Interviewer: The target is a reactive intermediate/imine deaminase from Hyphomicrobiales, or possibly one domain of it.

Its sequence: MSRVVNPVPGLGPIFEGWVSPGVRAGGFVFTAGVIGADPVTGRVVEGVEAQIRRIFEELDLILTAHGSGLEHVVRLTMYFTDRPTQWPVLDRIRRELFPVDPPATTGVGVTAIEQGAAVEIEAIALVPGASAGDAPTPTRITR

The starting minibinder: MVKELLKAEYNELAKELLFIMFSRVAVSKANISEEEKKKLREEIEKIAAEYRKAMFELSEAIAEEEKKEAQ

Predicted structure:
């Protein structure tokens, strides 16, 4: 089983020396949990909507560095510090980004997130080619 | 220096990809038929795929340069 961990330019210092931002294994890419961090400072940006939009930019950079992209996301797991007020903002942005066949989604409230962030998201995506909607290639039946 | 040039190229492509992906949002908001949205999304995805391929190759090249530096 091969594992691929590539550098992800454009993320900034938030992940330096801590965790792999993404891991590609088999036909999938698994991202770290991501907060909306300024790419220069590594500090969480101000505002819930700004944080959510930056999160998806960061996820797309991570996925792209591993041969995937946002359109290949099959699962989102979302953590909120105030789910009742924050989920409607995220849901609107999610619908803009995933208008067809939206990913399997979990959204839960938590006590706290790093840096006092409002939202944290992790994703699982397919690597194109393995994710063309095909079942595993069947063994050919000789006649 | 090779690594820094590769990172700079990656970041330039990332800016262009962000603009392309913004077009996906615009399509989702447009007052056009679902069939027209489907066609536009397919076209945008074809363009984005070229950028993603180039950026993935750059990420792999950067990883290789980092291995050389570690030796």
């Amino acid at each position: 089983m091969s594992r691929v961990v590539n550098p992800v330019p454009g993320l900034g210092p938030i992940f330096e020396g801590w965790v792999s931002p993404g891991v590609r294994a088999g036909g999938f890419v698994f991202t770290a949990g991501v907060i909306g961090a300024d790419p220069v400072t590594g500090r969480v940006v101000e505002g819930v909507e700004a944080q959510i939009r930056r999160i998806f930019e960061e996820l797309d950079l991570i996925l792209t560095a591993h041969g995937s992209g946002l359109e290949h996301v099959v699962r989102l797991t979302m953590y909120f510090t105030d789910r009742p007020t924050q989920w409607p903002v995220l849901d609107r942005i999610r619908r803009e980004l995933f208008p067809v066949d939206p990913p399997a989604t979990t959204g839960v409230g938590v006590t706290a997130i790093e840096q006092g962030a409002a939202v944290e998201i992790e994703a699982i995506a397919l690597v194109p080619g393995a994710s063309a909607g095909d079942a595993p290639t069947p063994t050919r039946i000789t006649r | 220096m090779v690594k820094e040039l590769l990172k700079a190229e990656y970041n330039e492509l990332a800016k262009e990809l962000l603009f392309i992906m913004f077009s996906r949002v615009a399509v989702s908001k447009a007052n056009i038929s679902e069939e027209e949205k489907k066609k536009l999304r397919e076209e945008i995805e074809k363009i984005a795929a070229e950028y993603r391929k180039a950026m993935f190759e750059l990420s792999e090249a950067i990883a290789e340069e980092e291995k050389k530096e570690a030796q």

Where is the site?

Designer: It spans the target's N6 to G10 loop, the helix and loop from E57 to E71, and the stretch from E96 to V100. Two binder helices face it. Every structure and outcome here comes from prediction, not from laboratory measurement.

Interviewer: The first round pairs Y10F with S59A. Binder Y10 touches target P9 and hydrogen-bonds to L61's backbone, while S59 meets target N6 and A65. The predicted consequence?

Designer: Decline. It is large, with no reliable placement of the binder. Both replacements remove a hydroxyl, and either could be responsible.

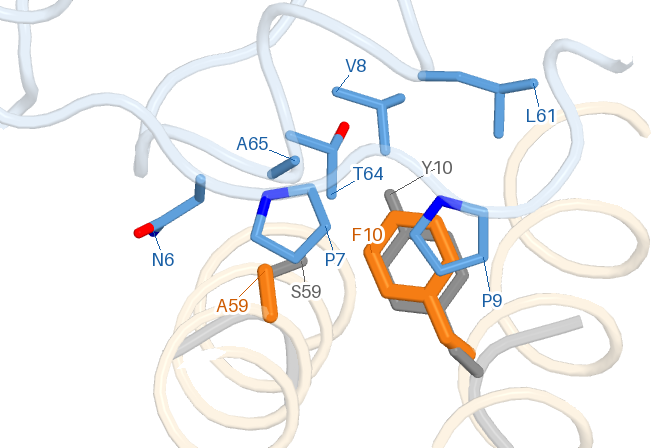
Y10F and S59A near target N6, P9, L61 and A65, with old side chains gray, new ones orange and target residues blue. Only one of the repeated predictions is pictured each time, with dashes for its possible hydrogen bonds; the text follows the consensus of the predictions, so the two can differ.

Interviewer: Binder N11 hydrogen-bonds to target G10's backbone, and K29 forms a salt bridge with target E96. Are N11D and K29A likely to harm binding?

Designer: Yes, they are predicted to. Neither new residue keeps a steady contact, plausibly because aspartate lacks the amide donor and alanine the charge.

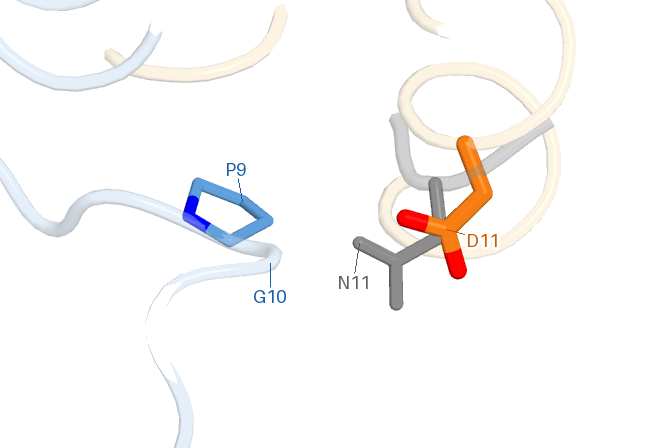
N11D beside target P9 and G10.

Interviewer: Binder E45 grazes target E71. R52 forms salt bridges with target D60 and E71, hydrogen-bonds to T64 and touches G69. What happens with E45R and R52Q?

Designer: Predicted binding gets much weaker, and the placement becomes uncertain. Neutral glutamine cannot form those salt bridges, though E45R may contribute too.

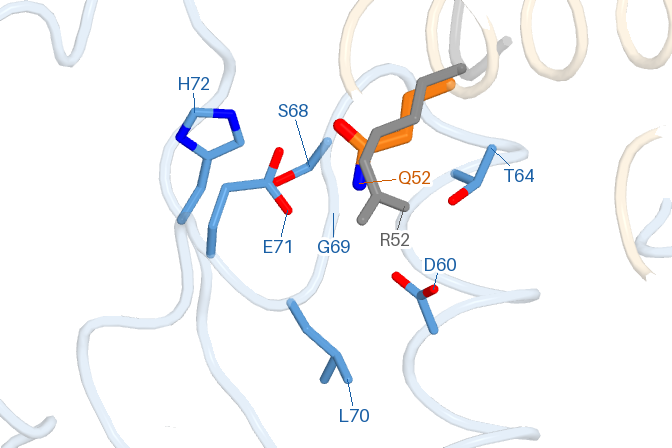
R52Q near target D60, T64 and E71.

Interviewer: Binder R41 rests against target P99, and E66 against target P7. Your forecast for R41A with E66F?

Designer: Decline. No dependable arrangement emerges, so contacts cannot tell us which replacement matters.

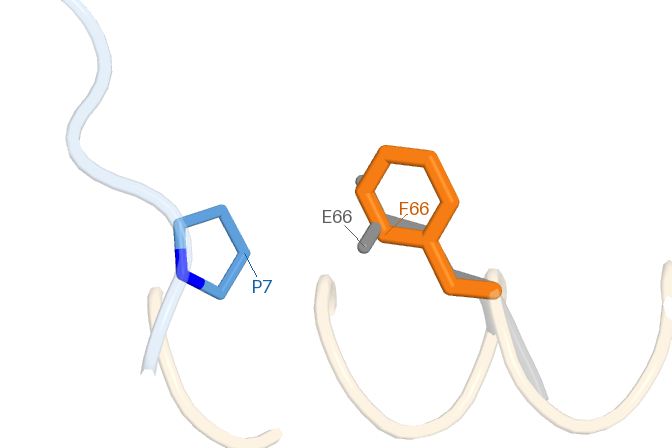
E66F beside target P7.

Interviewer: Still on the starting design, Y10F returns with L18I. Y10 meets target P9 and L61, and L18 lies against target E57. Likely harmful?

Designer: No, the predicted gain is large, making this the incumbent. F10 touches target P9 and A65, and I18 keeps E57. Binder S59 gains a hydrogen bond to P7's backbone, and I62 reaches P9. Dropping the tyrosine hydroxyl may let this nonpolar patch settle closer, although L18I could share the credit. S59A now looks the likelier problem in round one.

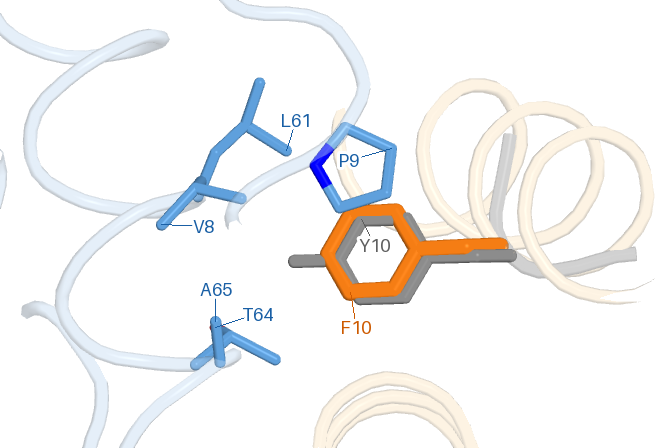
Y10F near target P9, L61 and A65.

Interviewer: Binder K38 has no steady target contact. What does K38E do?

Designer: Predicted binding is roughly unchanged. Glutamate makes no lasting contact either, so the charge probably matters little. The incumbent stays.

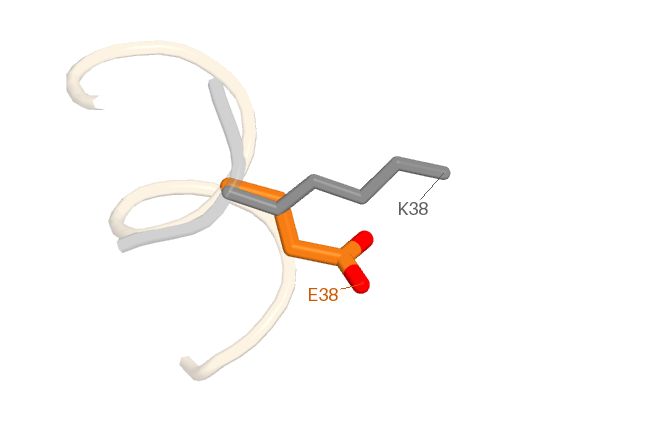
K38E, with no target residue close enough to draw.

Interviewer: Binder F10 touches target P9 and A65, and E66 touches target P7. A verdict on F10Y with E66Q?

Designer: Decline. The predicted drop is large. Y10 regains the L61 hydrogen bond but loses A65, Q66 only brushes P7, and binder I62 loses P9. That fits a preference for phenylalanine, without clearing E66Q.

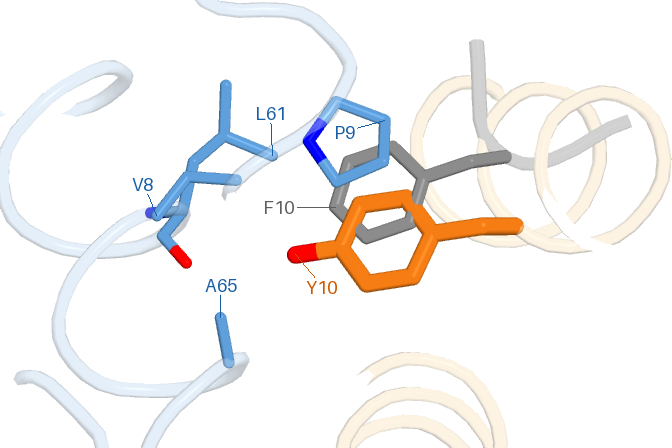
F10Y near target P9, L61 and A65.

Interviewer: Binder R52 bridges target D60 and E71, and A63 touches target P7. Would R52L with A63L hurt?

Designer: Yes, severely by prediction, leaving no trustworthy placement. Leucine offers the acids neither charge nor hydrogen bonds, which may explain it, though A63L is also present.

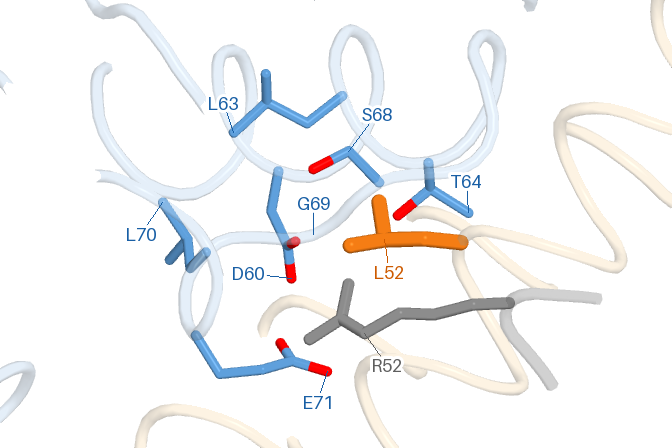
R52L near target D60, T64 and E71.

Interviewer: Binder E45 sits close to the like charge of target E71. What if we go with E45Y?

Designer: Predicted binding improves, giving a new incumbent. Y45 lies against E71, and binder R24 gains contact with target L97. This lone replacement probably trades repulsion for useful surface contact.

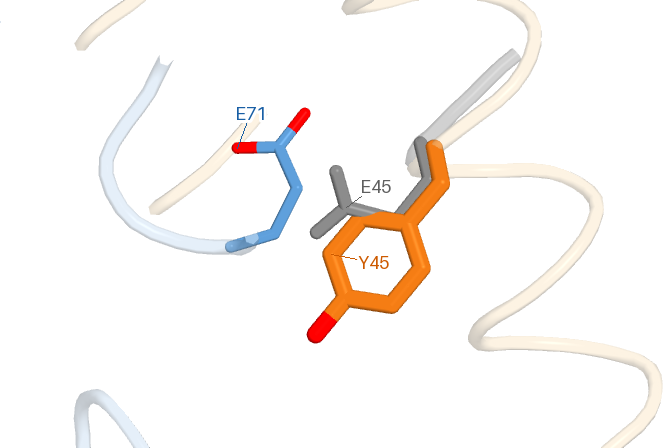
E45Y beside target E71.

Interviewer: Binder R24 touches target L97 and hydrogen-bonds to its backbone, while R52 holds target D60 and E71. R24E with R52S?

Designer: Decline. Predicted binding falls sharply and the docking is unresolved. Serine is too short and uncharged to substitute for R52, and E24 may add repulsion near target E96.

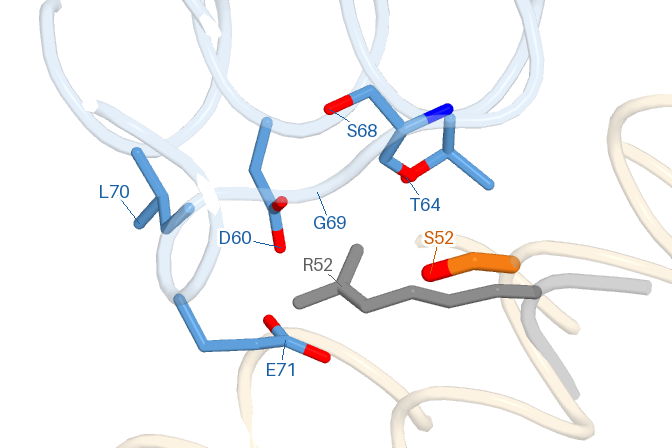
R52S near target D60, T64 and E71.

Interviewer: Binder A63 touches target P7. Is A63F likely to do harm?

Designer: No, it is predicted to be neutral, so the incumbent stands. F63 still touches P7, while binder I18 loses target E57. The ring apparently fits without adding an advantage.

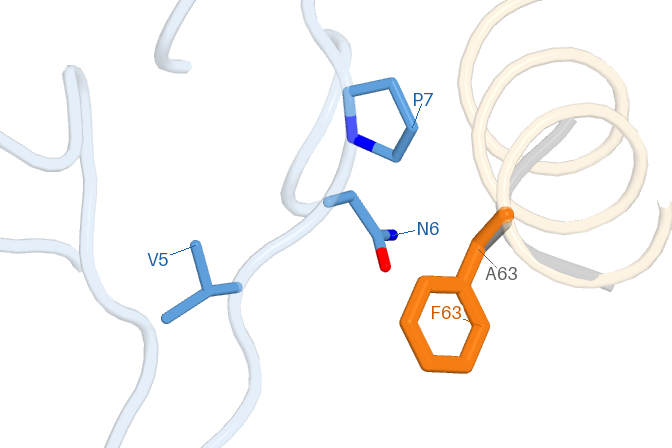
A63F near target V5, N6 and P7.

Interviewer: Binder A14 skims target L61, and I62 contacts target P7 and P9. What follows from A14W and I62W?

Designer: Predicted binding gets weaker. W62 keeps both prolines, W14 meets target E57 and L61 and hydrogen-bonds to D60, and binder M21 reaches target E71. But binder N11 loses P9 and G10, and I18 loses E57. The added bulk may displace existing contacts.

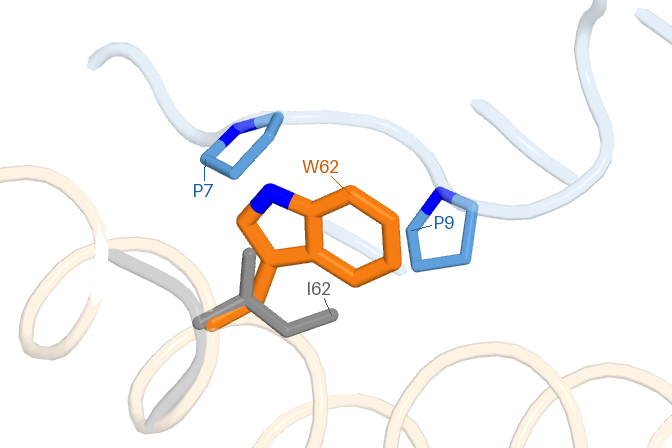
I62W beside target P7 and P9.

Interviewer: Binder R52 pairs with target D60 and E71, and F56 covers target A65, H66 and G67. A verdict on R52M with F56Y?

Designer: Decline. It is a steep predicted fall, with the binder's position in doubt. Methionine has length but no charge, and the new hydroxyl's effect cannot be separated out.

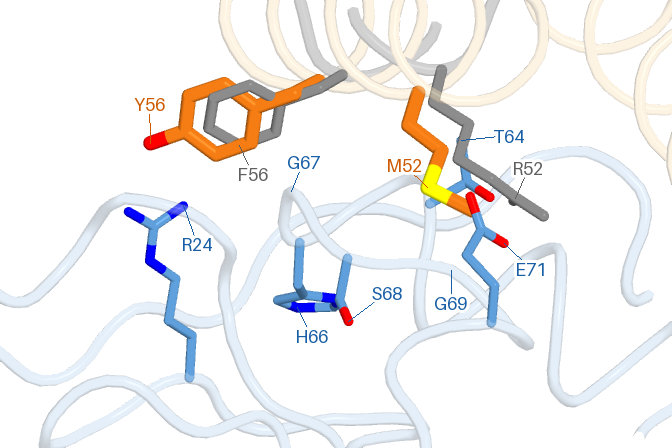
R52M and F56Y near target T64, H66, G67 and E71.

Interviewer: Binder Y45 touches target E71, which R52 bridges to D60. Is Y45R with R52M likely to be damaging?

Designer: Yes, the expected loss is large, again without a credible placement. Arginine at 45 apparently cannot stand in for arginine at 52.

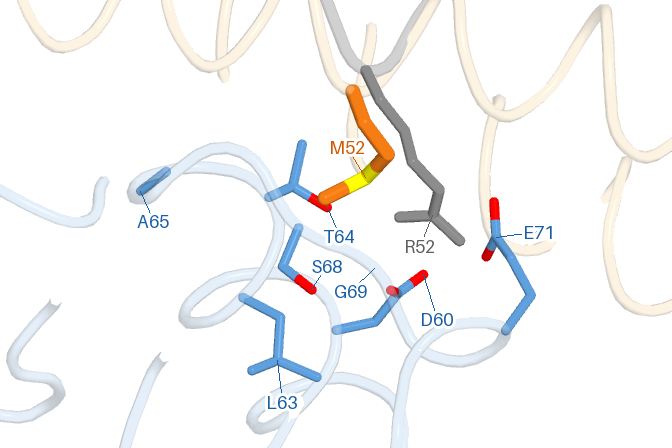
R52M near target D60, T64 and E71.

Interviewer: Binder I18 sits by target E57, and R24 touches and hydrogen-bonds to target L97. What happens with I18L and R24A?

Designer: Predicted binding improves, and this becomes the incumbent. L18 touches E57, while A24 has no steady contact. Binder N11 loses target P9, but S28 gains target P99, and K29 gains contact and a salt bridge with target E96. Removing arginine may let that end settle differently, though restoring leucine could also help.

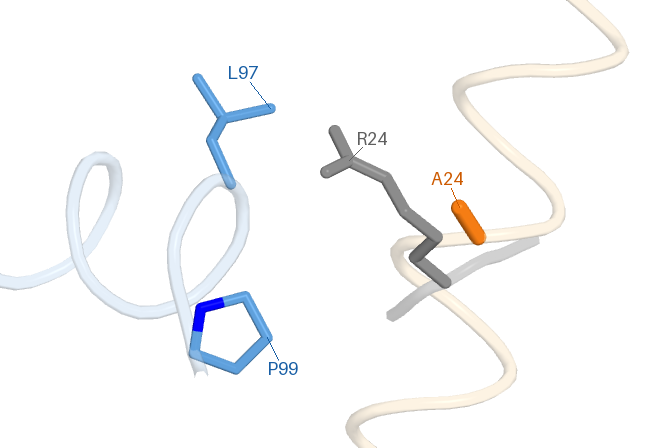
R24A near target L97 and P99.

Interviewer: Binder E60 brushes target N6, and A63 touches target P7. Your prediction for E60Q with A63P?

Designer: Decline. It is large, and no convincing complex emerges. Since position 63 tolerates phenylalanine, proline's disruption of the helix is a likelier cause than size, though E60Q may contribute.

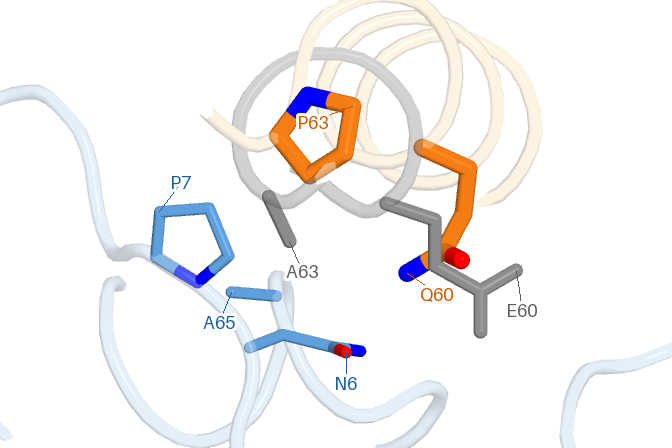
E60Q and A63P near target N6, P7 and A65.

Interviewer: Which design is best overall?

Designer: The round fifteen incumbent, carrying Y10F, R24A and E45Y. It is predicted to bind far better than the start, with a confidently modelled interface.

Its sequence: MVKELLKAEFNELAKELLFIMFSAVAVSKANISEEEKKKLREEIYKIAAEYRKAMFELSEAIAEEEKKEAQ

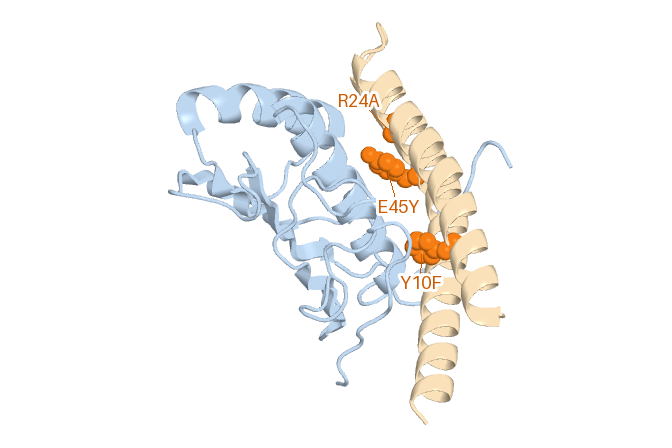
The final complex, with the target pale blue, the binder pale orange and side chains differing from the start as orange spheres.

Interviewer: What does this target want from a binder?

Designer: The predictions favor arginine at binder position 52, between target D60 and E71. Every variant lacking it fares far worse, though each carries another replacement. Nearby, tyrosine suits position 45 better than glutamate, and binder M55 and F56 cover target T64 to G67.

Around target P7, P9 and A65, they favor nonpolar F10 and I62, with S59 and N11 hydrogen-bonding to the loop's backbone and E66 resting against P7. At the other end, the best design keeps K29 against target E96 and R41 against P99, and needs no arginine at 24.

They argue against an acid facing target E71, tryptophans at 14 and 62 together, and probably proline within the binder's second helix.